The target is a dATP pyrophosphohydrolase from a Poribacteria bacterium. Its site consists mainly of a glutamate-rich helix and neighbouring loops bearing nonpolar side chains, and the binder is a 122-residue nanobody. All structures and binding effects described here are computed predictions, not experimental observations.

Target sequence: MRSAAIVVLERPDGSIAMQHRDDKPGLFGRNQWGLFGGGIEAGETPAEAAVREIAEELGIALRPDALRPLKTTRKAGGAYRHYFAYTVTDDFHGAVLMEGQDWRVMTPAEIENADVLEPHLELLRWYWPQPRT

Starting binder sequence: QVQLQESGGGLVQAGGSLRLSCAASGSSGRIVVMGWYRQAPGKEREFVATIMIGGRTNYADSVKGRFTISRDNAKNTVYLQMNSLKPEDTAVYYCAVTEFLRSGGYPLYDYWGQGTQVTVSS

The two are predicted to dock like this:
């Protein structure tokens, strides 16, 4: 089992880019929403994998110096999830025009009401500011 | 340096079909985005469809349901199946790709084909 690099891509208003996973038999997180990311390849740092995965998934290049480490959690089998945050302040490289049924930008309220992969939802709840009481 | 070779254009009657192909060669990295754009005479180039290396697709509203984009990652080749063609689909169709190559600052490099003419007669 490979370690993963996972990125919270957020706009300044706090909304987050989320992808809808395919409805394929046997696919982990089938038909659920999740964060962008993927497996770390041999010879990559977690940050390098994050940059590559976002380029592959969205066609945009993250600046490594703006990628913020958030948390590392353990996967089954001794592998790790390396979470990062990145604030997108300029237009995505064509990504806004490519918004479609397979991904969208969602508010925290929308994410809480969606069927989100449990590890990603746990990370986001940890990441978000605590609600005022 | 990436080079693009388009094929499959031509003249077709309205309601007909065409399949465009574009092969990318010379990449030292990964071709993370492949896509099609089109330009009719006197108009700006417009987005038609893209497909990511992982298979995610996006379509312009004007072609949704009629056009299908696909890619063969082993051959670095993208296809556009164009069905139910209309005269307003007449344009030069350009293949475009984005290469991810880890060297220097910004690691994305865009390349464009020379274009192939699609003409849909009424």
């Amino acid at each position: 089992m490979r370690s993963a690099a996972i990125v919270v891509l957020e706009r300044p208003d706090g909304s987050i880019a989320m992808q809808h996973r395919d409805d394929k038999p046997g696919l982990f997180g089938r038909n659920q929403w999740g964060l962008f990311g993927g497996g770390i390849e041999a010879g990559e740092t977690p940050a390098e994998a994050a940059v590559r995965e976002i380029a592959e998934e969205l066609g945009i290049a993250l600046r490594p110096d703006a990628l913020r480490p958030l948390k590392t959690t353990r996967k089954a089998g001794g592998a790790y999830r390396h979470y990062f945050a990145y604030t997108v302040t300029d237009d995505f490289h064509g990504a806004v025009l490519m918004e479609g049924q397979d991904w969208r930008v969602m508010t925290p309220a929308e994410i809480e009401n969606a069927d989100v992969l449990e590890p990603h939802l746990e990370l986001l709840r940890w990441y978000w500011p605590q609600p005022r009481t | 340096q990436v080079q693009l070779q388009e094929s499959g254009g031509g003249l077709v009657q309205a309601g007909g079909s065409l399949r465009l192909s574009c092969a990318a060669s010379g990449s030292s990295g990964r071709i993370v985005v492949m896509g099609w754009y089109r330009q009719a005479p006197g108009k700006e180039r417009e987005f038609v469809a893209t497909i990511m290396i992982g298979g995610r697709t996006n379509y312009a509203d004007s072609v949704k349901g009629r056009f299908t984009i696909s890619r063969d990652n082993a051959k670095n080749t993208v296809y556009l199946q164009m069905n139910s063609l209309k005269p307003e689909d007449t344009a030069v169709y350009y293949c475009a790709v984005t290469e991810f190559l880890r060297s220097g600052g910004y690691p994305l490099y865009d390349y464009w084909g020379q274009g192939t003419q699609v003409t849909v007669s009424s």

Residues are numbered sequentially along each chain, not by an antibody scheme. At the outset, binder Arg30 in CDR1 forms salt bridges with target Glu41 and Glu56, and CDR2 reaches from the end of the helix to target Met98. In CDR3, Phe100 lies against the helix, Arg102 pairs with target Glu44, and Tyr106, Pro107 and Leu108 gather around target Ala61. Each design is made from, and compared with, the best binder so far, termed the parent sequence.

Val33Ile+Asn58Phe is predicted to weaken binding to the target greatly. In the parent, Val33 grazes target Gly59, while Asn58 hydrogen-bonds to the backbone of target Met98. A phenylalanine side chain cannot make that bond, which may contribute, but the variant has no reliable pose in which to check this.

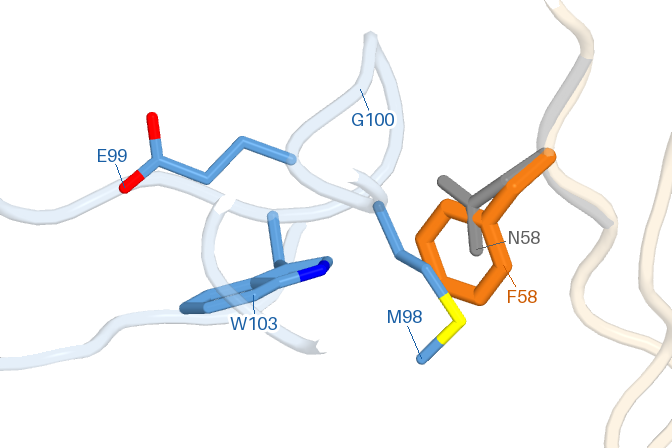
Asn58Phe overlaid on the parent pose near target Met98 and Trp103, with the old side chain gray, the new one orange and target residues blue. In every panel, a dashed line is a polar contact in that particular model; some don't hold up in repeat predictions, and the text doesn't count them.

Bearing Arg30Lys+Tyr106Arg, the binder is expected to bind far less strongly. Lysine keeps the charge that pairs with target Glu41 and Glu56, whereas arginine puts a charge where an aromatic ring covered target Ala61. The latter seems the harsher change, although the complex is too uncertain to separate them.

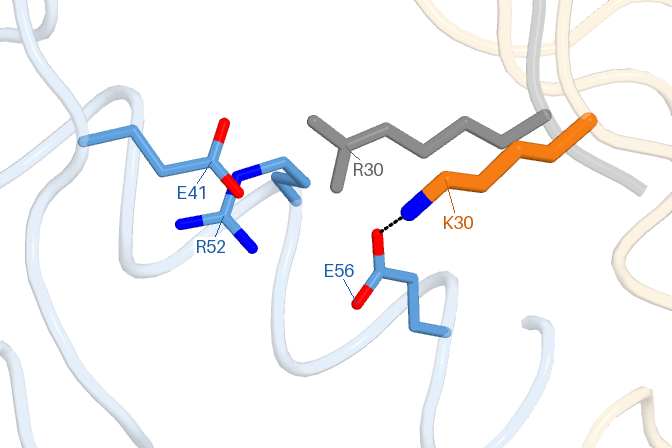
Arg30Lys beside target Glu41, Arg52 and Glu56.

In the predictions, Val33Phe+Phe100Leu appears to compromise binding severely. The parent's Phe100 rests on target Val51, Arg52 and Ala55. Leucine may cover this patch less fully, and a ring at binder position 33 may crowd target Gly59, but no dependable structure supports either inference.

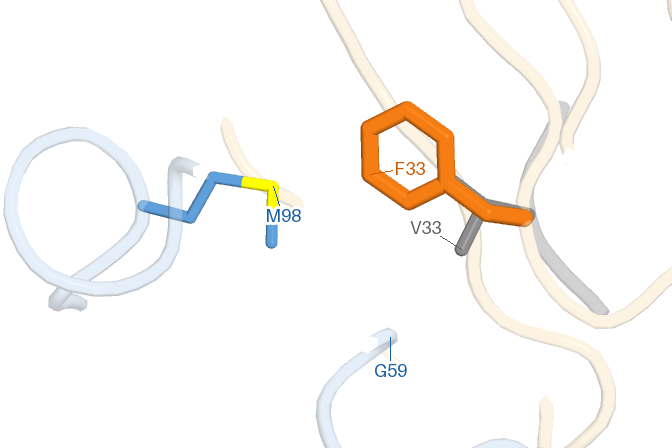
Val33Phe superimposed on the parent pose near target Gly59 and Met98.

Pro107Thr+Leu108Gln weakens modelled binding. Both original residues touch target Ala61, and Leu108 also meets target Ile60. The variant cannot be placed with confidence, but polar side chains plausibly suit this nonpolar patch poorly.

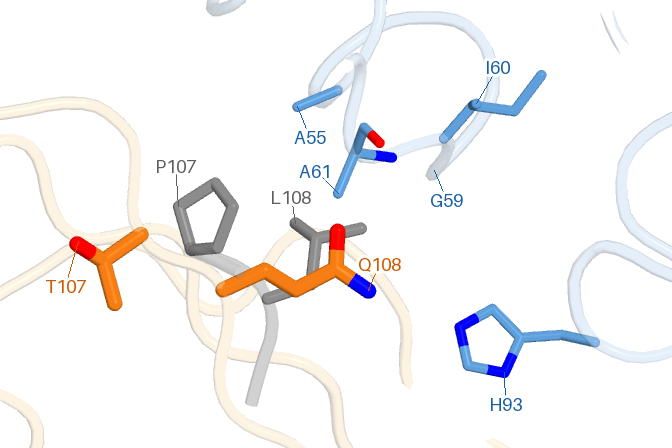
Pro107Thr+Leu108Gln around target Ile60 and Ala61.

With Arg30Ile+Arg56Thr, the binder is predicted to bind much less strongly. Isoleucine cannot form the salt bridges to target Glu41 and Glu56, and threonine is probably too short to reproduce the hydrogen bond from binder Arg56 to target Gln19. The new contacts remain unresolved.

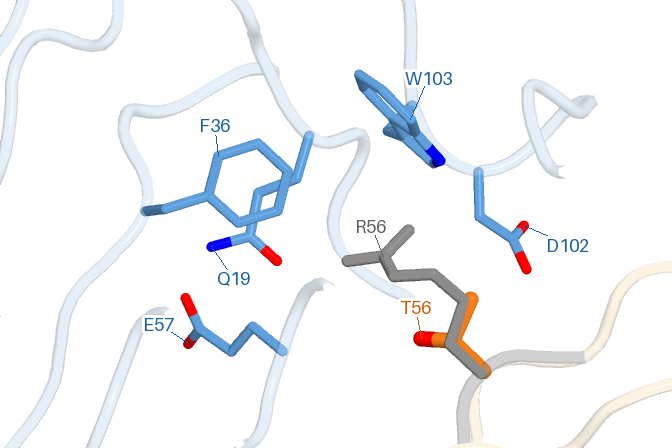
Arg56Thr laid over the parent pose near target Gln19 and Asp102.

By computation, Arg102Glu+Tyr106Arg appears to impair binding greatly. Reversing the charge at binder position 102 would turn attraction to target Glu44 into repulsion, and the ring over target Ala61 is again removed. No trustworthy pose emerges, and the starting binder remains the parent sequence.

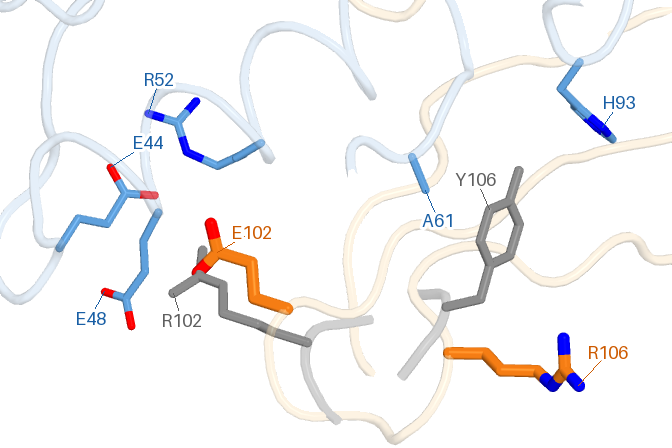
Arg102Glu+Tyr106Arg overlaid on the parent pose, with target Glu44, Glu48 and Ala61.

Gly54Lys+Thr98Arg greatly strengthens predicted binding. Neither original residue has a steady contact with the target. Lys54 now forms salt bridges with target Glu53, Glu56 and Glu57, while Arg98 hydrogen-bonds to the backbone of target Gly59 and lies against target Leu97. Binder Phe47 also gains a contact with target Glu99. Long, positive side chains seem to reach acidic and backbone groups that the short ones left unused, although their separate shares are unknown. Both substitutions enter the parent sequence.

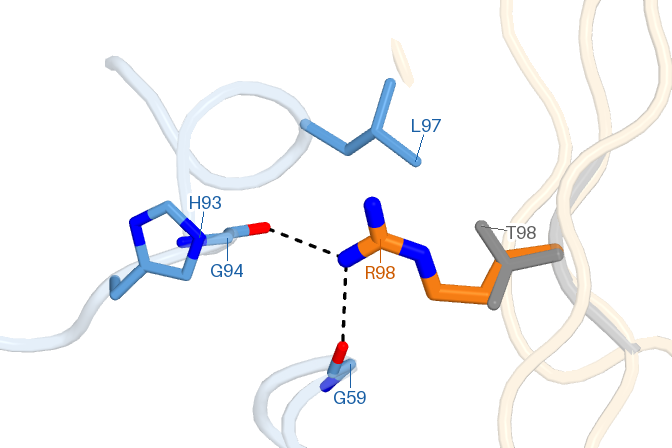
Thr98Arg beside target Gly59, His93, Gly94 and Leu97.

Carrying Arg30His+Arg98Glu, the binder is expected to bind far more weakly. Histidine, shorter and mostly neutral, is a poor replacement in the salt bridges to target Glu41 and Glu56, and glutamate cannot donate a hydrogen bond to target Gly59. Either loss could matter, as the variant's placement is uncertain.

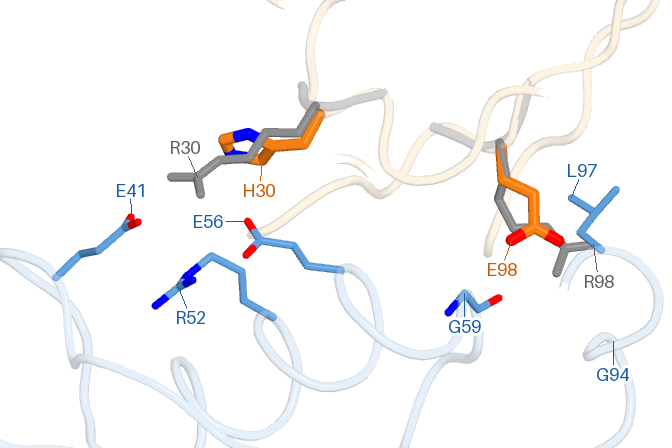
Arg30His+Arg98Glu superimposed on the parent pose, with target Glu41, Glu56 and Gly59.

As modelled, Lys54His+Pro107His appears to compromise binding. His54 hydrogen-bonds to target Glu56 but gives up the salt bridges to the glutamate cluster, and His107 loses proline's contact with target Ala61. Gains elsewhere, including a salt bridge from binder Arg102 to target Glu48, apparently do not compensate.

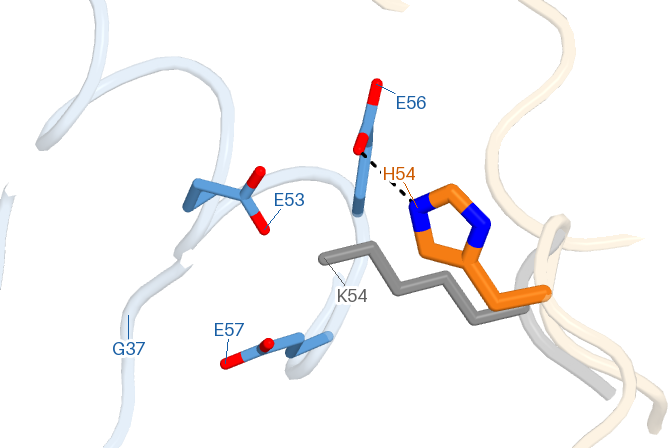
Lys54His facing target Glu53, Glu56 and Glu57.

Arg30Lys+Arg98Gly sharply weakens computed binding. Lys30 retains the salt bridges to target Glu41 and Glu56, but Gly98 loses the contacts with target Gly59 and Leu97, and the binder shifts. This points to the removal of Arg98 as a likely cost, though Arg30Lys, now present in two poor designs, cannot be assumed harmless.

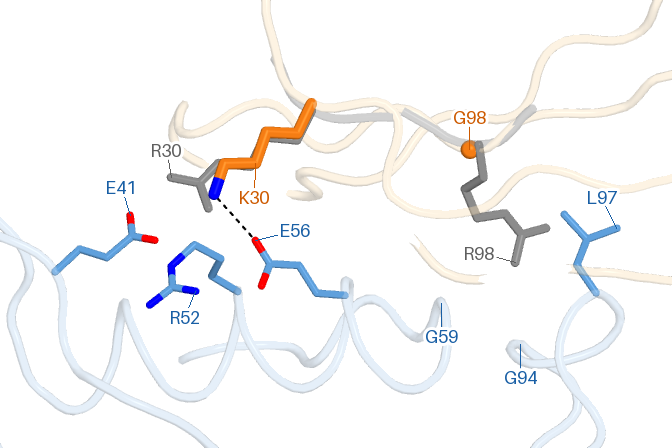
Arg30Lys+Arg98Gly with target Glu41, Glu56, Gly59 and Leu97.

Bearing Met52Thr+Asn58Leu, the binder is predicted to bind less strongly. Thr52 touches target Val96 instead of Glu57 and Leu58, while Leu58 of the binder lies against target Val96 and Met98, forfeiting the hydrogen bonds that Asn58 makes to target Gln101 in this parent. The binder moves, and the new nonpolar contacts seem a poor exchange for methionine's reach and asparagine's amide.

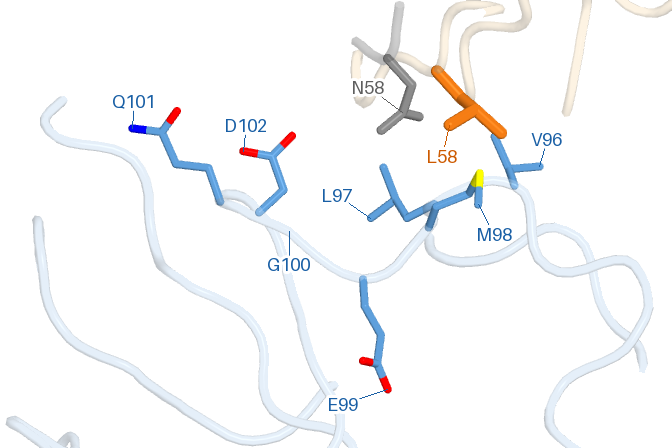
Asn58Leu along the target segment from Val96 to Asp102.

In the model, Val32Trp+Asn58Trp appears to damage binding severely. Val32 fits against target Ala55 and Glu56, and Asn58 bonds to target Gln101. Two bulky indole rings may not fit these close contacts, though there is no credible pose to show a clash.

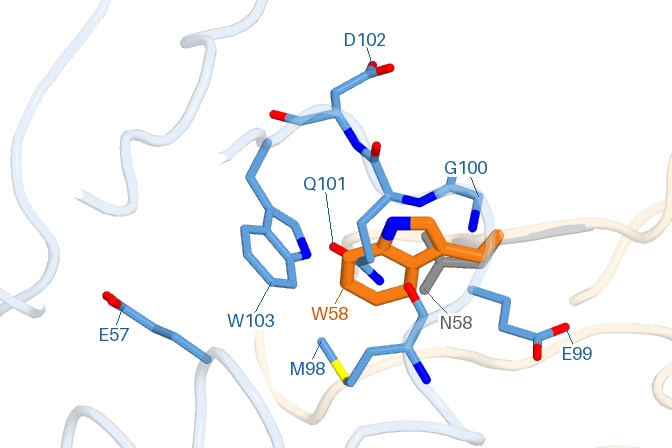
Asn58Trp laid over the parent pose near target Met98, Gln101 and Trp103.

Val33Thr+Phe100Trp is expected to weaken binding. Trp100 covers the same target residues as phenylalanine, namely Val51, Arg52 and Ala55, while Thr33 loses valine's contact with target Leu97 and only brushes Gly59 and Val96. Reduced nonpolar packing at binder position 33 is one explanation, but the larger ring may also carry a cost.

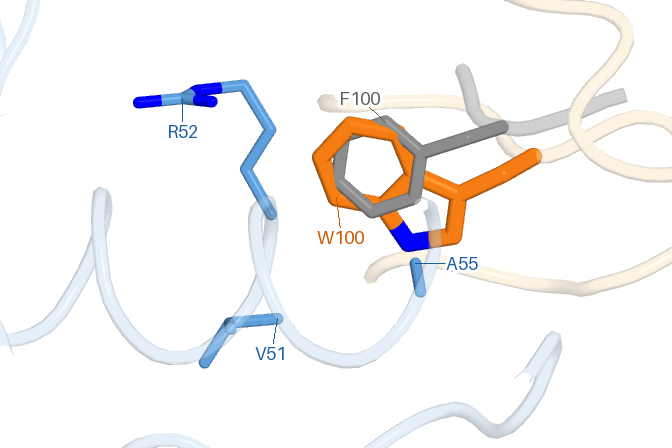
Phe100Trp against target Val51, Arg52 and Ala55.

With Arg98Gly+Leu108Phe, the binder is computed to bind far less strongly. Glycine again removes the side chain that bonds to target Gly59, and phenylalanine may fit target Ile60 and Ala61 less well than leucine. The geometry is unreliable, but the outcome agrees with the earlier replacements of Arg98.

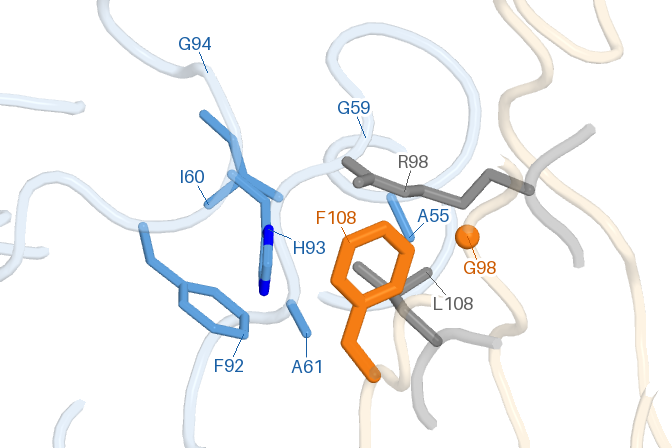
Arg98Gly+Leu108Phe near target Gly59, Ile60 and Ala61.

According to the predictions, Val32Leu+Leu108Pro appears to reduce binding. Leu32 keeps the contacts with target Ala55 and Glu56, whereas Pro108 holds target Ala61 but loses Ile60. The binder settles differently and its Arg30 no longer pairs with target Glu41, suggesting that local changes of shape can disturb distant contacts.

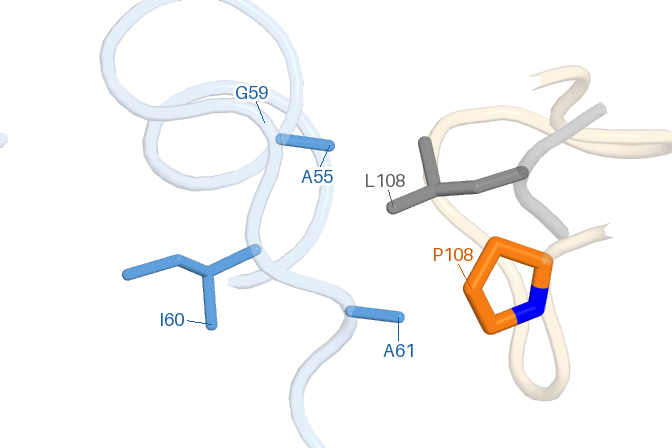
Leu108Pro beside target Ala55, Gly59, Ile60 and Ala61.

Arg56Gln+Tyr106Asn strengthens predicted binding. Gln56 rests on target Leu97 in place of arginine's hydrogen bond to target Gln19, and Asn106 scarcely reaches target Ala61. Nearby packing rearranges: binder Val33 moves from target Leu97 to Val96, binder Met52 also gains Val96, and binder Asn58 gains Leu97, while framework residues Tyr37 and Phe47 lose contacts. A better fit of CDR2 to this loop may explain the gain, although neither substitution is tested alone. Both are carried into the parent sequence.

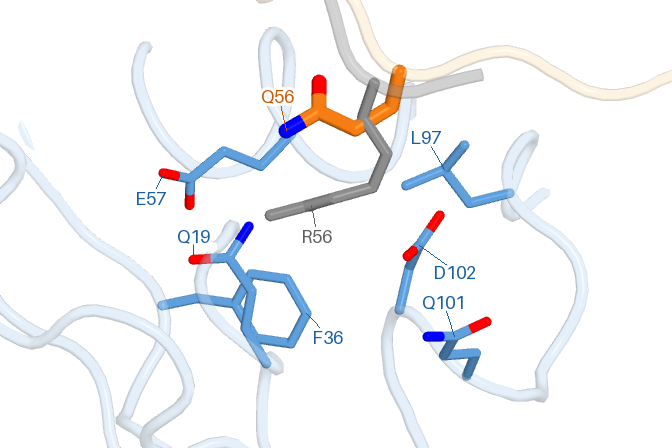
Arg56Gln among target Gln19, Glu57, Leu97 and Asp102.

Carrying Arg98Leu+Arg102Leu, the binder is expected to bind much more weakly. Leu98 still touches target Gly59, and Leu102 target Glu48, but the hydrogen bonds to both backbones disappear, along with the salt bridge to target Glu44, and the pose changes. Nonpolar contact alone seems unable to replace the polar interactions of this arginine pair.

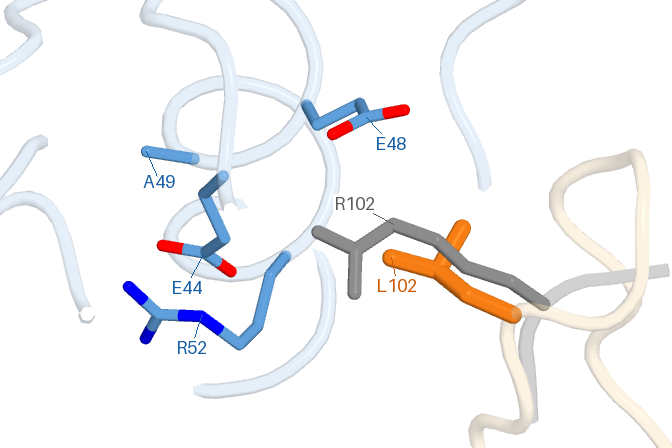
Arg102Leu near target Glu44, Glu48, Ala49 and Arg52.

The best design overall is therefore Gly54Lys+Arg56Gln+Thr98Arg+Tyr106Asn. It is predicted to bind far more strongly than the starting binder, and its interface is modelled with moderate confidence.

Final binder sequence: QVQLQESGGGLVQAGGSLRLSCAASGSSGRIVVMGWYRQAPGKEREFVATIMIKGQTNYADSVKGRFTISRDNAKNTVYLQMNSLKPEDTAVYYCAVREFLRSGGNPLYDYWGQGTQVTVSS

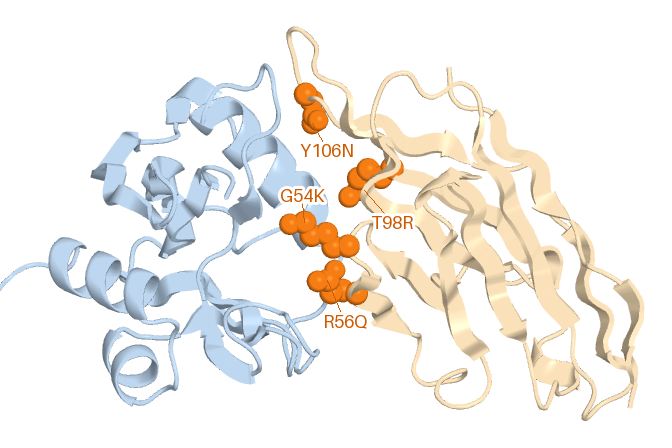
The final complex, with the target pale blue, the binder pale orange and the side chains that differ from the start as orange spheres.

The predictions favor a binder that meets the acidic helix and its flanks with long, positive side chains: Arg30 for target Glu41 and Glu56, Lys54 for target Glu53 and Glu57, and Arg102 for target Glu44. Binder Arg98 adds a hydrogen bond to the backbone of target Gly59, and every design that replaces it fares far worse. Among these polar anchors, the favored residues are nonpolar: Val32, Ile53 and Phe100 on the helix, Val33 and Met52 at target Val96, and Pro107 and Leu108 at target Ala61. Neutral amides, Gln56 and Asn58, suit the loop around target Leu97, and binder position 106 does not need an aromatic ring, at least alongside Gln56.

The predictions disfavor removing or reversing the anchoring charges, placing large rings at binder positions 32, 33, 58 or 108, and making positions 107 and 108 polar. Because all substitutions come in pairs, these preferences are inferences about individual positions. Together they suggest that positive charge helps where it can reach a carboxylate or a suitable backbone oxygen, with closely fitted packing in between.